The target is the pyocin activator protein PrtN from Acinetobacter.

Target sequence: MNSVRSKASQMMPSAIDIGLMLAMQYKRAIVPLALIIEDYMPHLSLKTANQRASKCDLPFPCFKIDGERSEYFVHLTEIATWLESLQKTSKQNWENIRC

Starting nanobody, numbered sequentially along its chain: QVQLQESGGGLVQAGGSLRLSCAASGYTSSINIMGWYRQAPGKEREFVAAISRLGTTNYADSVKGRFTISRDNAKNTVYLQMNSLKPEDTAVYYCAAKDIGSTRPDYWGQGTQVTVSS

Here is the predicted structure of the unmutated complex.
């Protein structure tokens, strides 16, 4: 009946977080920068994103697996850290507007 | 209020090695990314290497393979091992730190001189 929803609520501590949701979305620990830009920073061209990655001018660190010519990758946990900071800022902006 | 203190700079012959340290103090719980920038005379400051609290590293292409950044989270300290040093590596090296979510460094050290003689 409703036991599945009730069971899930009891079995899941307050630990459902952005990291878990991202893991279910991407189903891998390391994600190409291009996908992150497409999904979360679509105002940046990939060229601009790569330039920022090379200078550490993104809110998360990027790395290359196979040398200078390979694409940039990001650990999903670093994206989670970044998105959590945006969530905090967004909530603060919402509260400021209502006040 | 985060303070960054660099150490380990000096004079070294080309091909030699040097290890820089940077200790962070104050409200360090907000810091995710720490790293190193450098500025040679008459040039703009440039990125060298960075490491996150989780250990993810990023290197400038000019130092990749020669420099290694590492971090001791318990001591809030980052290290830059510089091997195979070249005269072109001569610069003032600045420690820098970013708060979680920041695009650019929020905190800077005073810098330490590294001089590589030929």
């Amino acid at each position: 009946m409703n036991s599945v929803r009730s069971k899930a609520s009891q079995m899941m501590p307050s630990a459902i977080d952005i990291g878990l949701m991202l893991a279910m979305q991407y189903k891998r620990a390391i994600v190409p920068l291009a996908l992150i830009i497409e999904d979360y920073m679509p105002h940046l061209s990939l060229k601009t994103a790569n330039q920022r990655a090379s200078k550490c001018d993104l809110p998360f660190p990027c790395f290359k697996i196979d040398g200078e010519r390979s694409e940039y990758f990001v650990h999903l946990t670093e994206i989670a850290t970044w998105l959590e900071s945006l969530q905090k800022t967004s909530k603060q902006n919402w509260e400021n507007i209502r006040c | 209020q985060v303070q960054l203190q660099e150490s380990g700079g000096g004079l070294v012959q080309a091909g030699g090695s040097l290890r820089l340290s940077c200790a962070a103090s104050g409200y360090t719980s907000s810091i995710n990314i720490m790293g190193w920038y450098r500025q040679a005379p008459g040039k703009e400051r440039e990125f060298v290497a960075a490491i996150s609290r989780l250990g993810t590293t990023n290197y400038a292409d000019s130092v990749k393979g020669r420099f290694t950044i590492s971090r001791d989270n318990a001591k809030n300290t980052v290290y830059l091992q510089m091997n195979s040093l070249k005269p072109e590596d001569t610069a003032v090296y600045y420690c820098a730190a970013k708060d979680i979510g920041s695009t650019r460094p929020d905190y800077w050290g005073q810098g330490t001189q590294v001089t590589v003689s030929s």

All structures and binding effects described here are computed predictions, and none has been measured.

## Mutant 1

Is I33→Q/T56→P/R104→M worth making in the binder? Probably not; binding is predicted to fall sharply. In the starting design, I33 rests on target F60, R104 grazes target D57, and T56 lies against target P61, F63 and H75 while hydrogen-bonding to E78. The mutant has no reliable pose. Proline cannot donate that bond, a plausible cost, though any of the swaps could be responsible.

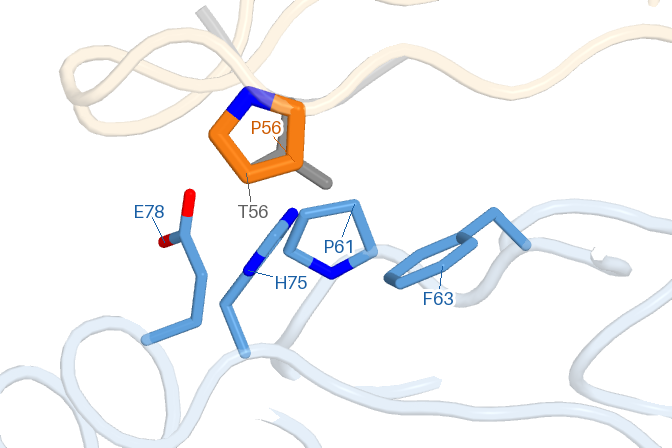
T56→P laid onto the earlier pose near target P61, F63, H75 and E78, with the old side chain gray, the new one orange and target residues blue. Only one of the repeated predictions is pictured each time, with dashes for its possible hydrogen bonds; the text counts only contacts that most of the models share.

## Mutant 2

How is binding affected by I33→L/T56→Y? Negatively, the prediction says. L33 trades target F60 for C56 and P61. Y56 keeps target F63 and H75 but loses P61 and the hydrogen bond to E78, perhaps because its hydroxyl sits too far out. New contacts, including a salt bridge from binder R53 to target E78, apparently do not compensate.

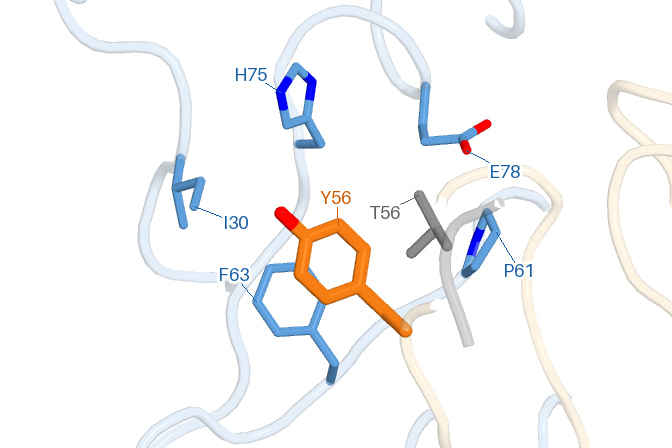
T56→Y beside target P61, F63, H75 and E78.

## Mutant 3

Can G101→R/S102→R out-bind the running best? No, it is predicted to fall far short. These small CDR3 residues only brush the target, G101 at P59, W82 and S85, and S102 at L58 and P59. With two arginines, no dependable complex emerges. Their combined bulk and charge may suit this largely nonpolar patch poorly.

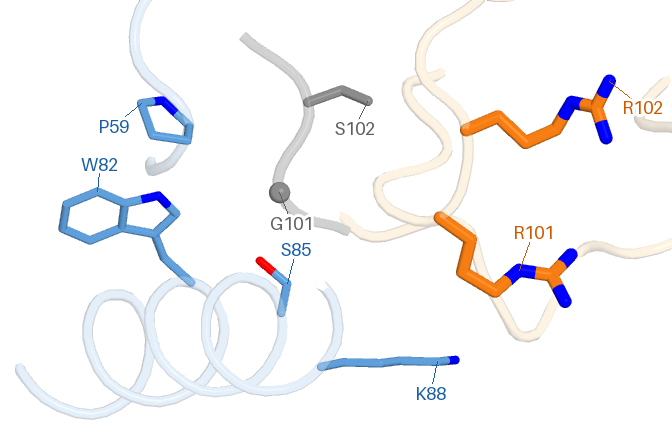
G101→R/S102→R laid onto the earlier pose near target P59, W82, S85 and K88.

## Mutant 4

Relative to the running best, is N32→Y a tighter or a looser binder? Tighter, as modelled. In CDR1, asparagine hardly reaches E78 and T81 on a target helix. Tyrosine lies against both and hydrogen-bonds to E78, so its longer reach probably closes a gap. This mutant becomes the running best.

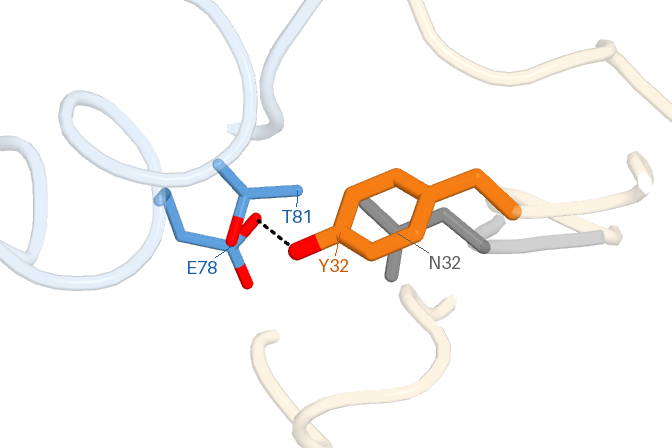
N32→Y beside target E78 and T81.

## Mutant 5

Is S102→V/R104→K worth trying? Probably not; a large loss of binding is predicted. S102 skims target L58 and P59, R104 skims target D57, and their replacement leaves the pose uncertain. Such faint contacts do not explain the loss, although branched valine could alter the shape of CDR3.

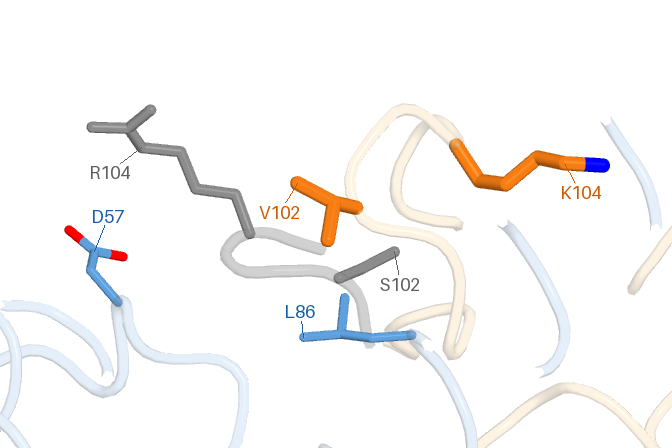
S102→V/R104→K laid onto the earlier pose near target D57 and L86.

## Mutant 6

What does G101→K/T103→M do to binding? Very little, by prediction. Both old residues make only glancing contact. K101 reaches target S85 and L86 and hydrogen-bonds to T89, while M103 settles on target L58 and P59. Binder R104 also meets target D57, but binder T56 loses target F63. Longer side chains seem to fit here without a net benefit, and neither is kept.

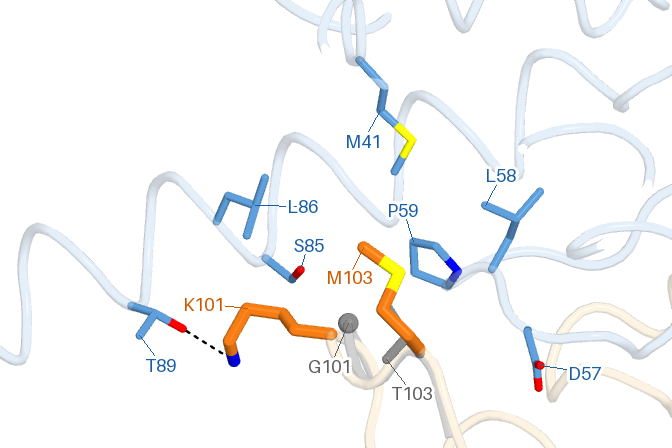
G101→K/T103→M beside target L58, P59, S85, L86 and T89.

## Mutant 7

Can T56→N/I100→P out-bind the running best? Yes, it is predicted to. In CDR2, N56 gives up threonine's contacts with target P61 and F63 but hydrogen-bonds to both H75 and E78, as suits an amide that can donate and accept. P100 loses isoleucine's hold on target T81 and only grazes S85, though it may stiffen CDR3. Binder N58 gains contact with target C56 and P61. Neither swap can be credited alone, and both join the running best.

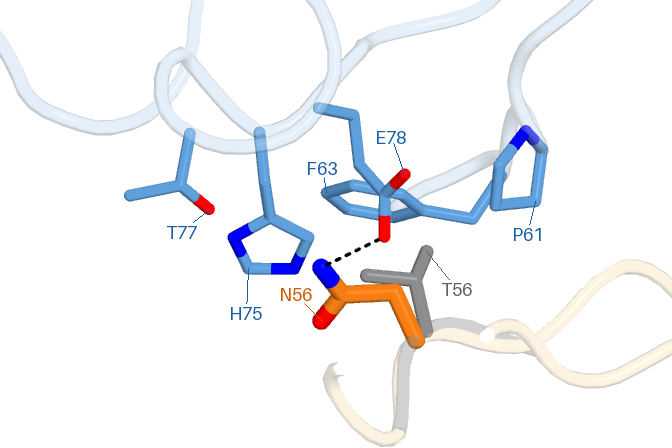
T56→N beside target P61, F63, H75 and E78.

## Mutant 8

Does A50→K/S102→M/T103→R bind more tightly or more loosely than the running best? Far more loosely, in the prediction. All three small residues lie lightly against the target loop from C56 to P59, and the mutant finds no convincing pose. Three long side chains, two of them charged, may crowd that loop.

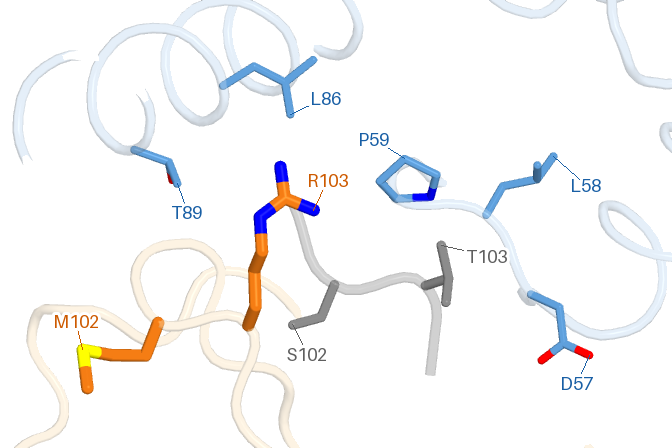
S102→M/T103→R laid onto the earlier pose near target D57, L58, P59 and L86.

## Mutant 9

Is Y32→F worth making? Probably not; predicted binding drops steeply. Y32 hydrogen-bonds to target E78 and rests on T81, whereas F32 yields no trustworthy pose. Only the hydroxyl is removed, which suggests that the ring needs a polar tip beside this glutamate.

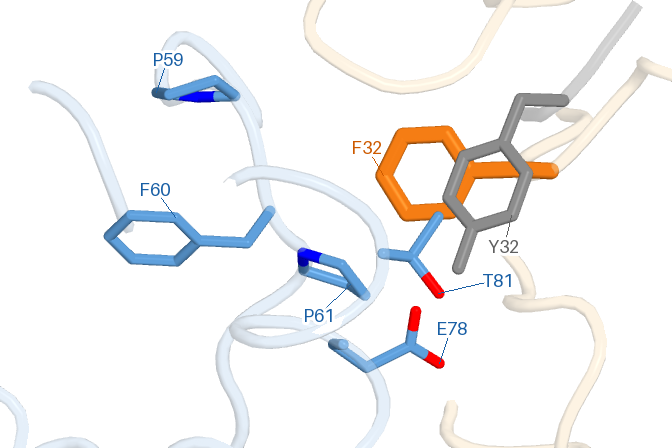
Y32→F near target P61, E78 and T81.

## Mutant 10

How is binding affected by Y32→F/N56→W/P100→Y? Very negatively, as computed. The swaps remove the Y32 hydroxyl and the N56 amide, which bond to target E78 and, for N56, H75. They also put a large ring where P100 brushes target S85. No pose is settled, but Y32→F does that alone, so little follows about the other two swaps.

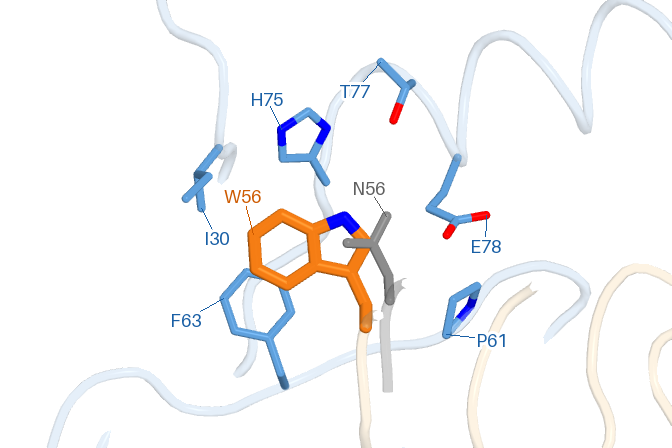
N56→W near target F63, H75, T77 and E78.

## Mutant 11

Can T103→M out-bind the running best? No, a tie is predicted. Threonine merely skims target C56 to P59. Methionine lies on L58 and P59, and its backbone hydrogen-bonds to that of L58. Binder R104, however, now approaches the like-charged target R52, which may offset the gain. The swap is not kept.

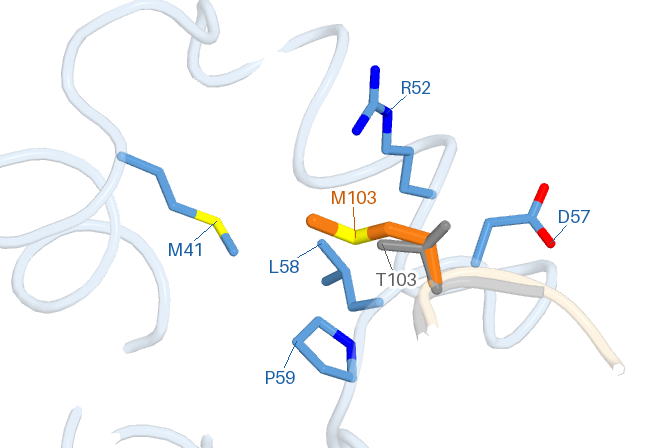
T103→M beside target M41, R52, L58 and P59.

## Mutant 12

Is D99→G/G101→I/T103→M tighter or looser than the running best? Tighter, by prediction. I101 covers target S85, L86 and T89, which glycine largely misses, and M103 spans target M41, L58 and P59. Position 99 makes no lasting contact either way. Binder Y32, A50 and N58 also gain packing on target E78, C56 and C62, respectively.

Since T103→M alone ties, the gain seems to need at least one other swap, perhaps through isoleucine's nonpolar surface or glycine's flexibility. All three enter the running best.

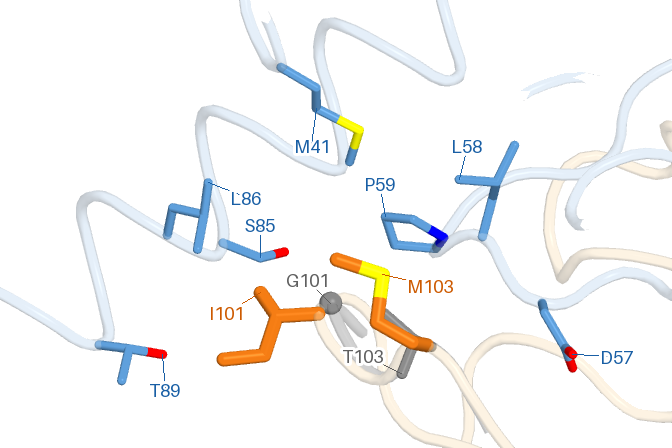
G101→I/T103→M beside target M41, L58, P59, S85, L86 and T89.

## Mutant 13

Would N58→D be worthwhile? Probably not; much weaker binding is expected. In CDR2, N58 hydrogen-bonds to the backbone of target A53 and nestles against C56, P61 and C62. Aspartate gives no credible pose. It is similar in size, so the likely trouble is losing a hydrogen-bond donor and placing a charge in a snug site.

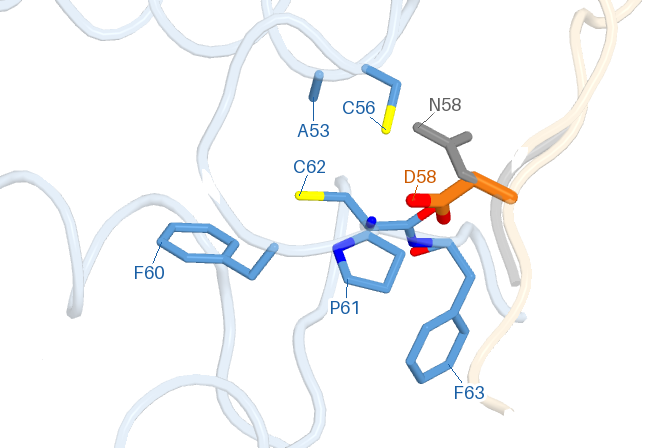
N58→D laid onto the earlier pose near target A53, C56, P61 and C62.

## Mutant 14

How does P100→A affect binding? Hardly at all, as modelled. Proline now rests on target S85, while alanine just brushes P59, W82 and S85. The ring therefore seems dispensable here, though the running best retains it.

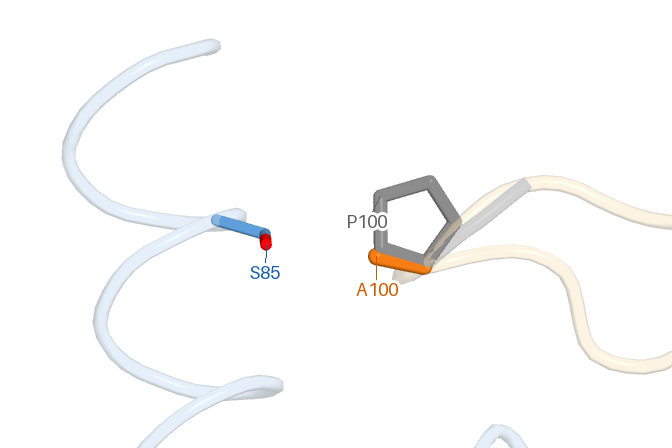
P100→A beside target S85.

## Mutant 15

Can S52→V/N56→K beat the running best? No, its predicted binding falls well short. S52 touches target P61 and hydrogen-bonds to E78, and N56 bonds to target H75 and E78. The mutant cannot be placed with confidence. Valine has no hydroxyl, and lysine may be too long for the site despite a charge that complements E78.

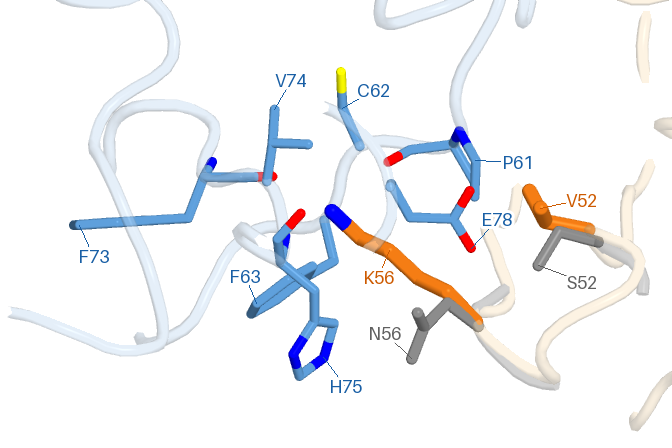
S52→V/N56→K laid onto the earlier pose near target P61, F63, H75 and E78.

## Mutant 16

Relative to the running best, is S102→D tighter or looser? Neither; predicted affinity is about the same. Aspartate, like serine, only grazes target L58 and P59, so its charge probably has little to engage. S102 stays.

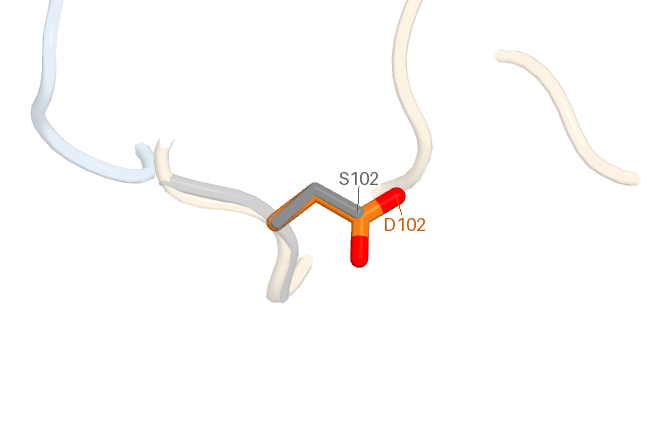
S102→D, with no target residue close enough to be drawn.

## Mutant 17

Is M103→Y worth it? Not for binding; no change is expected. Tyrosine keeps methionine's contacts with target M41, L58 and P59 and adds D57. This patch seems to accept a ring as readily as a flexible chain, and M103 remains.

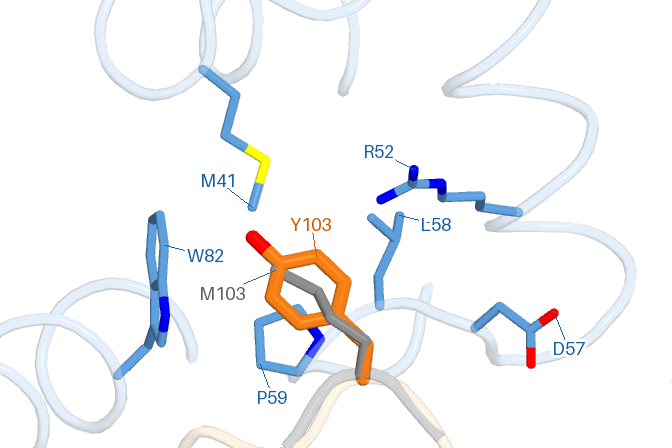
M103→Y beside target M41, D57, L58 and P59.

## Mutant 18

How is binding affected by Y32→I/N58→Q? It is predicted to weaken. I32 loses tyrosine's contacts with target E78 and T81. Q58 preserves asparagine's contacts and adds a hydrogen bond to the backbone of target C62, while binder A50 slips off target C56. Position 32 is the likelier cause, though the swaps are not separated. The contacts do not explain why this mutant holds a pose when Y32→F does not.

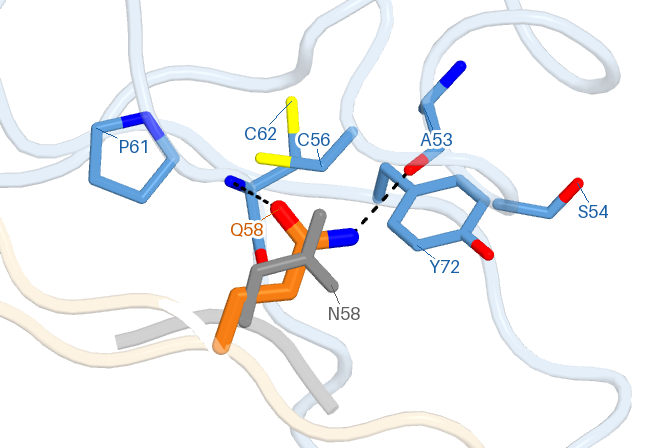
N58→Q beside target A53, C56, P61 and C62.

## The overall best

Mutant 12 is the best design, carrying N32→Y/T56→N/D99→G/I100→P/G101→I/T103→M. It is predicted to bind far better than the starting nanobody, with a confidently modelled interface.

Final sequence: QVQLQESGGGLVQAGGSLRLSCAASGYTSSIYIMGWYRQAPGKEREFVAAISRLGNTNYADSVKGRFTISRDNAKNTVYLQMNSLKPEDTAVYYCAAKGPISMRPDYWGQGTQVTVSS

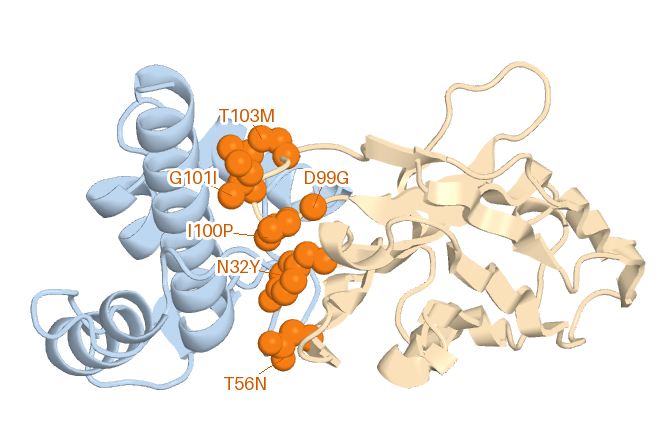
The final complex, with the target pale blue, the binder pale orange and the side chains that differ from the start as orange spheres.

## What the target wants

The predictions favor hydrogen-bonding side chains around target E78: tyrosine at binder position 32, serine at 52 and asparagine at 56, which also engages target H75. Beside target A53, they favor a neutral amide at binder position 58. Binder I33, F47 and K98 hold the target loop from K55 to F60 in both the starting and final designs, although none is varied alone.

In CDR3, the favored combination has glycine at 99, isoleucine at 101 against the target helix, and methionine or tyrosine at 103 over target M41, L58 and P59. Binder position 100 tolerates proline or alanine, and 102 serine or aspartate.

The clearest things to avoid are removing the hydroxyl of binder Y32 and putting an acid at 58. Proline, lysine or aromatics at 56, and arginine, valine or methionine at 102, also accompany predicted losses, but only alongside other swaps.